# Mutating a minibinder against a RimI-like acetylase

The target is a ribosomal protein S18 acetylase RimI-like enzyme from Labedella, or possibly one domain of it. Its site combines helices bearing aromatic side chains, neighboring strands, and loops that mix hydrophobic and acidic residues.

Target sequence: MVDGGSVDLVIRPLRGGDADALALVHVTSWRETYAGLVPEEMYGDEALEQRRAFWTQAVARSLTGEIRSTVRVAELDGRIVGFASAGPSRPGVQKRATELSMIYTLAEVHGRGIGDALLDAVLGDGPAQLWVAEQNPRARRFYARHGFTWDGTRKLDEHIADLAEVLLVR

Starting binder: QEAVFVFLSEEELEEFFEKGEEDMKKLKEFFRRRKESGEKNAKEIYKDFKEFLKKNKIKFSPFFWPMVQSLFLRFVLLLASQ

Computed backbone of the complex, before any changes:
């Protein structure tokens, strides 16, 4: 932990008014990762509006206590630069009760431990599970640093051939 | 990863699995046919994907759209790897 004069990172719950910034971070993170690989429409104005609608509802439910998930926002110098969420594991395969559902940070803040802080904020050091694409070594290395390991469970979509997710647990 | 189920009530989750499983079967068939066709132009496939959703009256609430886009993304990356 650093003193307050040298660190302006805040990890906090959702607040009213967050939806637009969260939508922008969400879409921007997609653009940063997939530009040149997928159609621009998947991170353009329509995608932004869809994420805005998503976050508007998520914020509203969080403020009324109608949400089953823990959501945390990372602010750096007062600007939202990332978020994460976790909650009850999806139906079907529930090796742990809690599942990490989303974690995103803007590329400009990578390498500063913000993703680590977000993950700790939504999961603590307790048991959890998550699904990750089998061929995503960067994400799998990140999760391994936090104690996640593959338990052998694999979900293969026979209709889309070779699209596989693996279940990581701790 | 877009595991949006954590944002749903138990009733909404039950409703999703009743209707969503049927819609998911249609989506999987769409992707299977596109893989078999040999088409690799992601822009054309995305155009076809949006038209497929419209034709089959498949509509997603705001909570599910990120997961659907994540699925489409994974399909496009799979095609590029062949």
């Amino acid at each position: 932990m650093v003193d307050g004069g040298s660190v302006d990172l805040v990890i906090r719950p959702l607040r009213g008014g967050d939806a637009d910034a969260l939508a922008l971070v969400h879409v921007t993170s997609w653009r940063e990762t997939y530009a040149g690989l997928v159609p621009e429409e998947m991170y353009g104005d329509e995608a932004l509006e869809q994420r805005r609608a998503f976050w508007t509802q998520a914020v509203a439910r969080s403020l009324t206590g109608e949400i089953r998930s823990t959501v945390r926002v990372a602010e750096l110098d007062g600007r939202i630069v990332g978020f994460a969420s976790a909650g009850p594991s999806r139906p079907g395969v529930q090796k742990r009760a809690t599942e990490l559902s989303m974690i995103y940070t803007l590329a400009e803040v990578h390498g500063r431990g913000i993703g680590d802080a977000l993950l700790d904020a939504v999961l603590g050091d307790g048991p959890a599970q998550l699904w990750v694409a089998e061929q995503n070594p960067r994400a799998r290395r990140f999760y391994a640093r936090h104690g996640f390991t593959w338990d052998g469970t694999r979900k293969l979509d026979e209709h889309i051939a070779d699209l596989a997710e693996v279940l990581l647990v701790r | 990863q877009e595991a949006v189920f954590v944002f749903l009530s138990e009733e909404e989750l039950e409703e999703f699995f009743e209707k969503g499983e049927e819609d998911m079967k249609k989506l999987k068939e769409f992707f299977r046919r596109r893989k078999e066709s040999g088409e690799k132009n992601a822009k054309e496939i995305y155009k076809d994907f949006k038209e497929f959703l419209k034709k089959n009256k498949i509509k997603f609430s705001p909570f599910f759209w990120p997961m659907v886009q994540s699925l489409f993304l994974r399909f496009v990356l799979l095609l590029a790897s062949q």

The 82-residue binder lays its N-terminal loop against the target's strands and follows it with three helices, the third running past target W30, Y34 and F54. All structures and outcomes here are computed predictions, untested by experiment. Each design is made from, and compared with, the best design so far; mutated positions always belong to the binder.

## E to Y at position 12, L to K at position 73

In the starting binder, E12 forms a salt bridge with target R61, and L73 rests against target W30 and Y34. The mutations are expected to reduce affinity sharply and are dropped. No reliable binding pose emerges. Burying lysine against aromatic rings may be costly, as may losing the salt bridge.

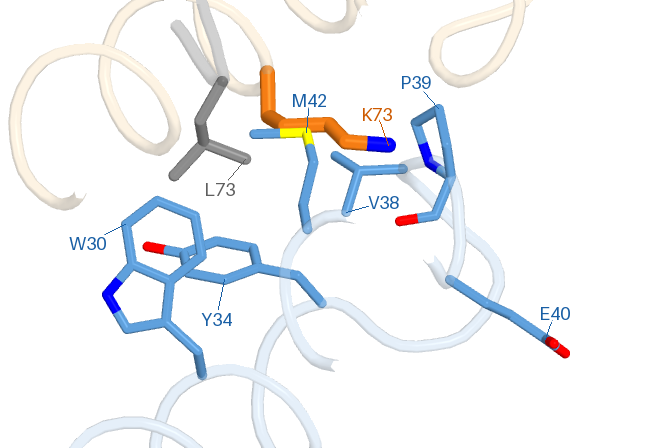
L to K at position 73, overlaid on the earlier pose near target W30, Y34 and M42, with the old side chain gray, the new one orange and target residues blue. Dashes in these pictures mark polar contacts in a single prediction; the description keeps to bonds found in a majority of the models.

## Q to S at position 1, E to K at position 44, M to F at position 67

Binder Q1 grazes the target around S101, W131 and E165, while binder E44 and M67 make no lasting contact. This design is expected to enhance affinity and becomes the best design so far. S1 still touches only lightly, and K44 and F67 find no steady partner, so the contacts leave the gain unexplained.

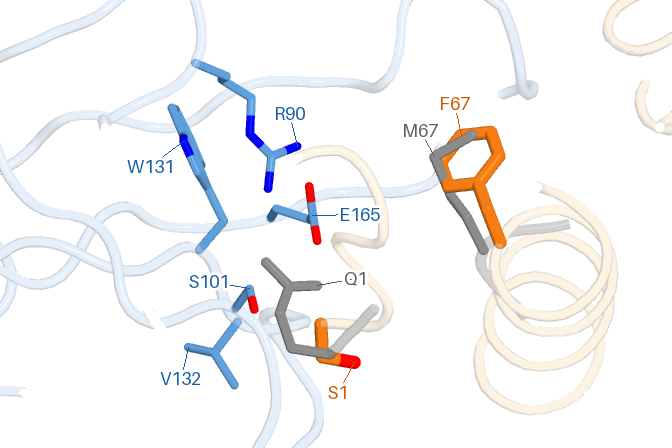
Q to S at position 1 and M to F at position 67, with target S101, W131 and E165.

## K to R at position 35, L to Y at position 78

Binder K35 pairs with target D162, and binder L78 lies against target D162 and L163. Predicted affinity is essentially unchanged, and neither mutation is kept. R35 preserves the salt bridge and Y78 still meets target L163, suggesting that both do much the same job as before.

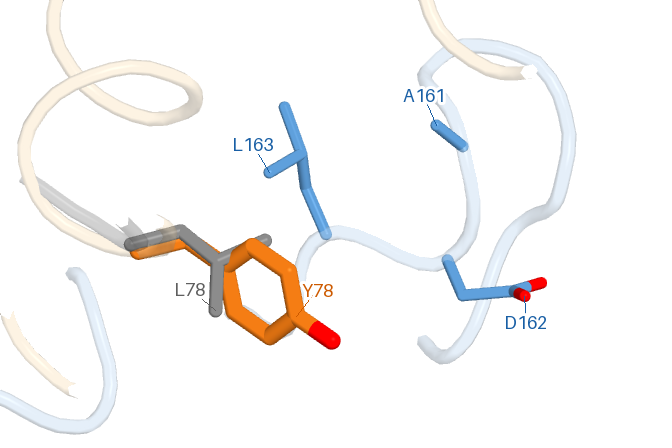
L to Y at position 78, with target A161, D162 and L163.

## E to I at position 2, R to Y at position 32, F to E at position 63

Binder E2 hydrogen-bonds to target H26, W30 and Y104. Binder R32 has no steady partner, while F63 covers target F54, Q57, A58 and R61. The combination is expected to reduce affinity and is discarded.

The binder shifts: I2 reaches target F142, Y32 meets target A161 and D162, and E63 retains only target Q57. Losing both a polar anchor and an aromatic cover plausibly unseats it.

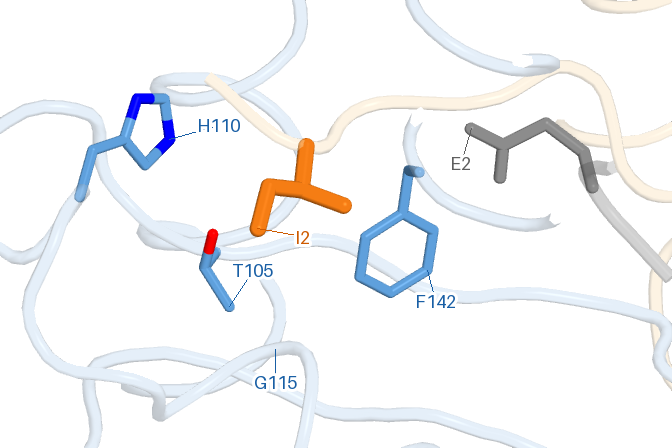
E to I at position 2, with the old binder overlaid on the new pose near target H110 and F142.

## V to Y at position 6, K to Q at position 25, F to Y at position 31

Binder V6 sits against target S69, G87 and S101, F31 touches target I160, and binder K25 has no regular contact. These mutations are expected to reduce affinity and are left behind. Y6 trades target G87 for P88 and R90, while the other two positions gain no partners. Tyrosine may be too bulky to lie close to the strand.

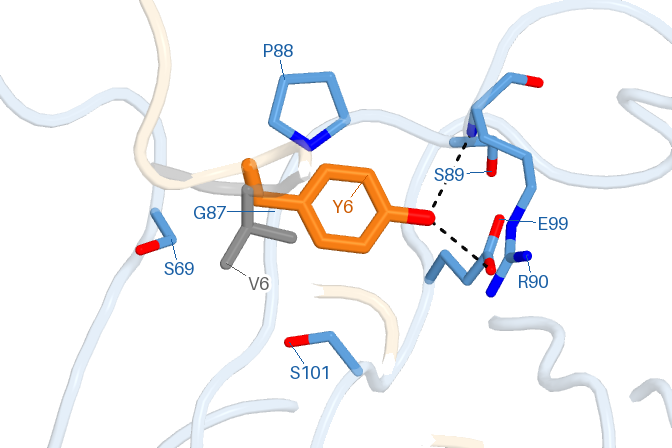
V to Y at position 6, with target G87, P88 and R90.

## F to W at position 7, F to S at position 63, S to I at position 70

Binder F7 fills a pocket lined by target F54, W55, A58, I67, V71 and S85. Binder F63 covers the adjoining helix, and S70 brushes target W30. Together the changes are expected to reduce affinity, so none is kept.

W7 stays in the pocket and I70 leans on target W30, but S63 offers only a hydrogen bond to target Q57. The lost aromatic packing is a likely cost.

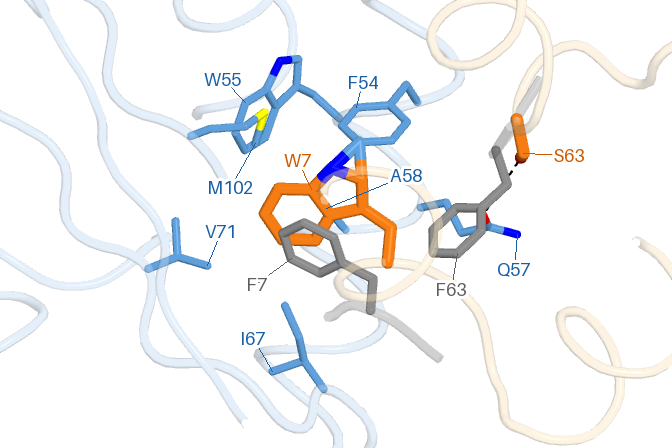
F to W at position 7 and F to S at position 63, with target F54, W55 and Q57.

## E to D at position 12, V to F at position 76

Binder E12 pairs with target R61, and V76 touches target V38. The design is expected to reduce affinity and is set aside. D12 keeps the salt bridge and F76 adds target P39, yet binder V4 loses target F54, and binder K35 and L78 lose target D162. A shorter acid or larger ring may strain the fit elsewhere.

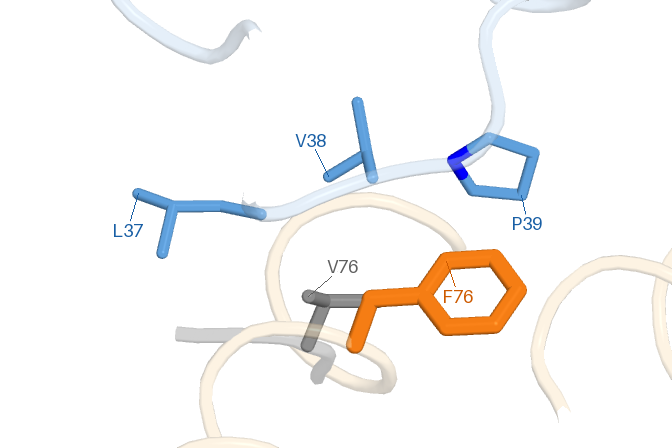
V to F at position 76, with target L37, V38 and P39.

## F to L at position 7, L to H at position 27

Binder F7 occupies the pocket beside target F54, whereas L27, in the binder's first helix, has no steady target contact. This pair is expected to reduce affinity greatly and is dropped, with no dependable pose found. Leucine may underfill the pocket, and polar histidine may disturb the binder's own fold.

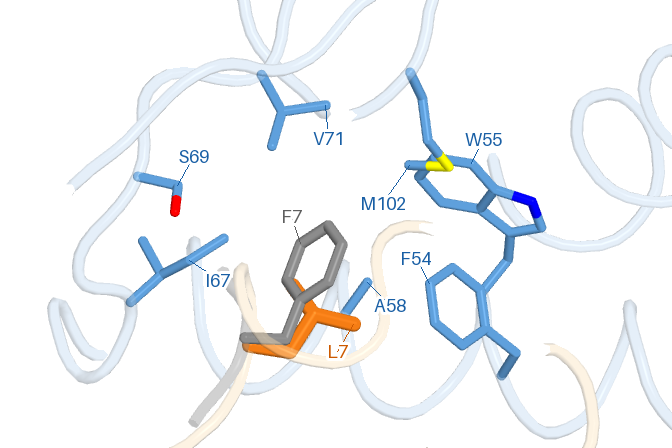
F to L at position 7, with target F54, W55 and V71.

## L to I at position 27, P to V at position 66

Binder L27 lacks a target partner, while P66, early in the third helix, contacts target R51 and F54. These mutations are expected to enhance affinity, and both carry forward.

V66 keeps the same partners, I27 gains none, and binder P62 now reaches target F54, although some polar contacts disappear. Replacing proline restores a backbone NH and might let the helix settle better, but isoleucine could also contribute.

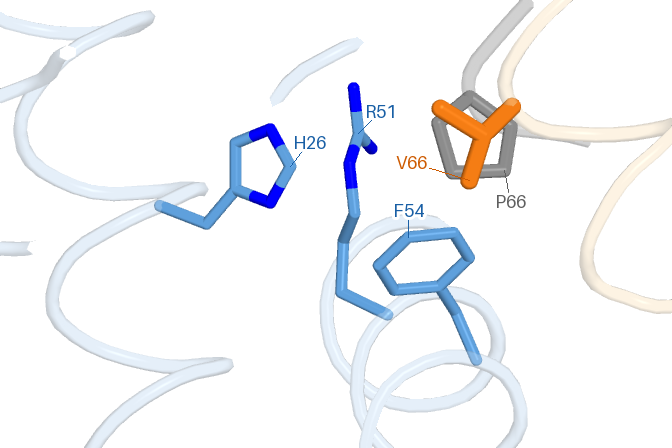
P to V at position 66, with target H26, R51 and F54.

## F to L at position 7, F to A at position 17

Binder F7 now touches target F54, A58, V71 and M102, and F17 rests on target P91. Removing both rings is expected to reduce affinity, so both stay. L7 keeps the backbone hydrogen bond to target R61 but lies against only target F54 and I67, and A17 loses contact. Less buried hydrophobic surface is the probable cause.

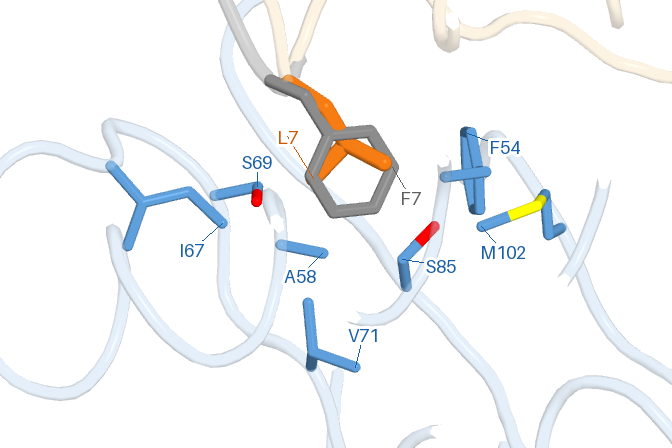
F to L at position 7, with target F54, I67 and M102.

## A to S at position 3, F to K at position 75

Binder A3 skims target S101, and F75 lies against target I160. The pair is expected to reduce affinity steeply and is rejected. S3 makes a backbone hydrogen bond with target S101, and K75 still reaches target I160. Proximity can mislead: a charge beside isoleucine probably gives up water without gaining a partner.

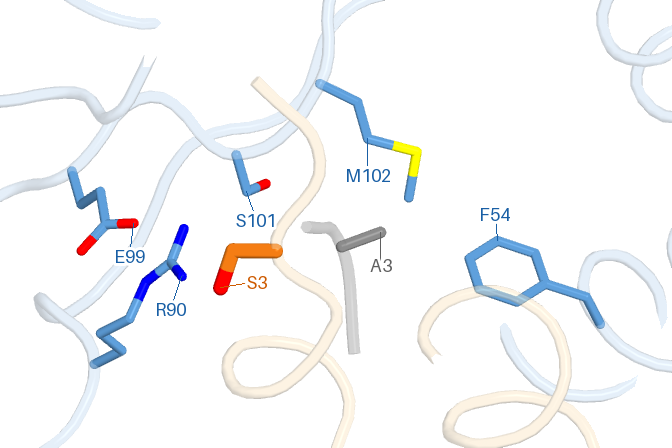
A to S at position 3, with target S101 and M102.

## Y to R at position 46, F to L at position 75

From the second helix, binder Y46 spans target P39, E41 and M42, while binder F75 meets target I160. This design is expected to reduce affinity severely and is discarded. Its pose is too uncertain to interpret, though either ring may supply a broad packing face that its replacement lacks.

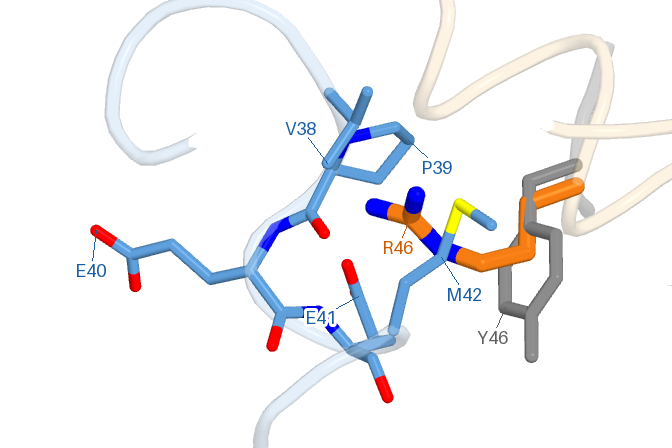
Y to R at position 46, overlaid on the earlier pose near target P39, E41 and M42.

## K to T at position 28, F to Q at position 67

Binder K28 touches target H159, and binder F67 has no lasting target contact. The mutations are expected to reduce affinity and are not retained. T28 adds a hydrogen bond to target H159 but removes a positive charge near an acidic loop. Alternatively, glutamine may weaken packing within the binder.

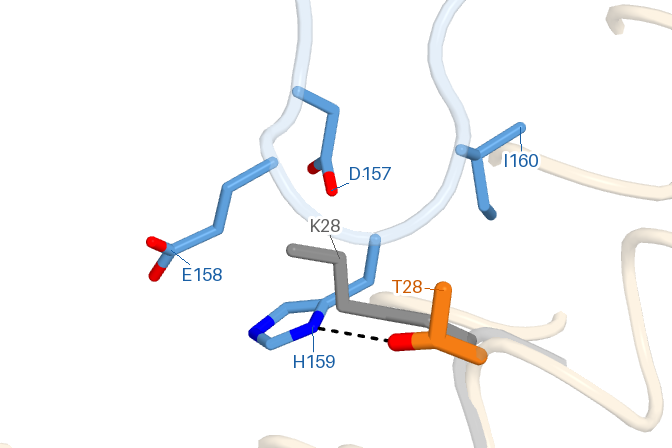
K to T at position 28, with target D157, E158 and H159.

## L to H at position 8, F to N at position 67, Q to N at position 69

Binder L8 lightly touches target R61 and R68, Q69 grazes target W30 and M42, and binder F67 has no steady partner. The trio is expected to reduce affinity by a wide margin and is dropped.

The new side chains make little contact, the pose moves, and binder F7 loses target F54. Residues that scarcely touch the target may still hold the N-terminal loop in place.

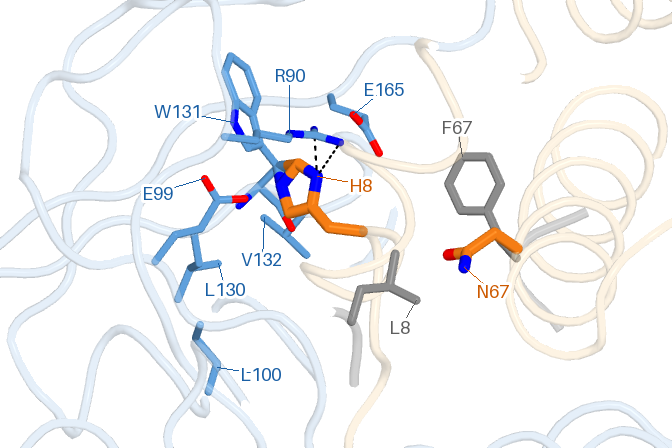
L to H at position 8 and F to N at position 67, with the old binder overlaid on the new pose near target R90, E99 and W131.

## F to M at position 31, A to S at position 42

Binder F31 contacts target I160, and A42 contacts target P39. This pair is expected to enhance affinity, making it the best design so far. Both positions keep their partners, while binder L73 adds target V38 and binder R74 hydrogen-bonds to the backbone of target L163. Flexible methionine may ease the fit, although its effect cannot be separated from serine's.

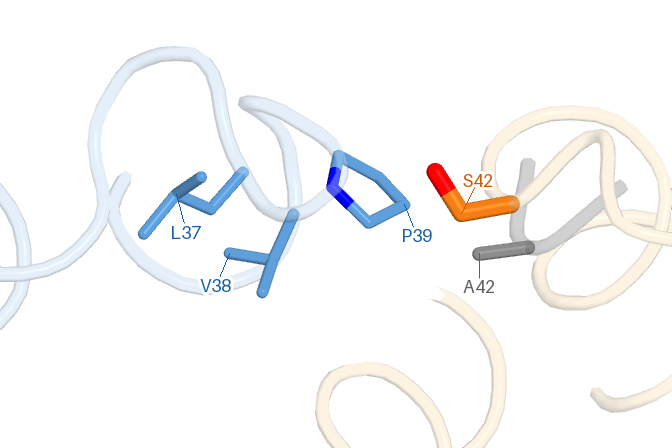
A to S at position 42, with target L37, V38 and P39.

## V to A at position 6, Q to S at position 69, L to I at position 77

Binder V6 lies on target A86, G87 and S101; Q69 brushes target W30, M42 and R51; and L77 nestles among target Y34, L37 and V38. The changes are expected to reduce affinity and are set aside.

S69 hydrogen-bonds to target R51, but A6 loses target A86 and S101, and I77 loses target L37. The poorer packing may outweigh the new bond.

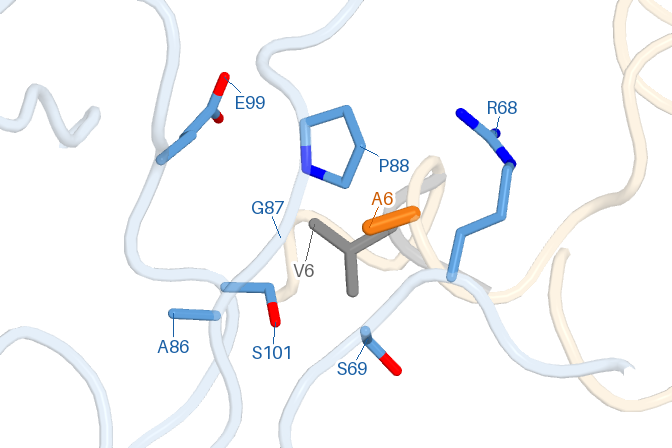
V to A at position 6, with target A86, G87 and S101.

## L to Y at position 13, L to Q at position 71

Binder L13 rests on target P91, and L71 just reaches target L163. These mutations are expected to reduce affinity and are not kept. Y13 retains target P91 and Q71 meets target I160, but binder A3 loses its backbone hydrogen bond to target S101, hinting at a less well seated loop.

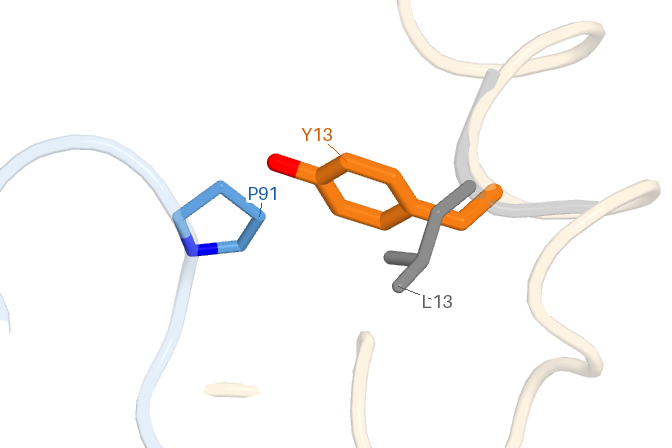
L to Y at position 13, with target P91.

## The final design and the target's preferences

The best design overall carries the new residues S1, I27, M31, S42, K44, V66 and F67. Together they are expected to enhance affinity greatly over the start, and the interface is predicted with confidence.

Final binder: SEAVFVFLSEEELEEFFEKGEEDMKKIKEFMRRRKESGEKNSKKIYKDFKEFLKKNKIKFSPFFWVFVQSLFLRFVLLLASQ

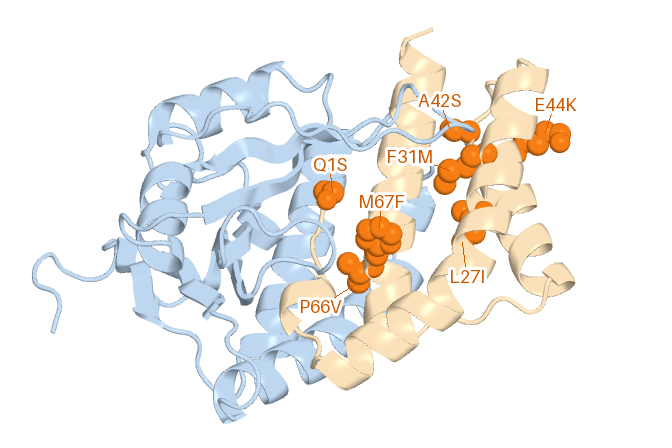
The final complex, with the target pale blue, the binder pale orange and side chains that differ from the start as orange spheres.

Because the mutations come in groups, preferences at single positions remain inferences. The predictions favor phenylalanine at binder positions 7 and 63 around target F54, with valine at 66 nearby and at 6 against the strands. They favor leucines at 73 and 77 against target Y34 and V38, tyrosine at 46 over target P39 with serine at 42, and phenylalanine at 75 with methionine at 31 against target I160.

Around this hydrophobic center, the favored design keeps complementary polar groups: binder E2 hydrogen-bonds to target H26 and Y104, and binder E12, K28, K35 and R74 pair with target R61, D157, D162 and E165, respectively. Binder positions 8, 27 and 67 seem best kept hydrophobic despite little target contact. The predictions disfavor charges on the hydrophobic patches, smaller replacements for the rings at 7, 63 and 75, extra bulk at 6 or 76, and trading broad packing for an isolated hydrogen bond.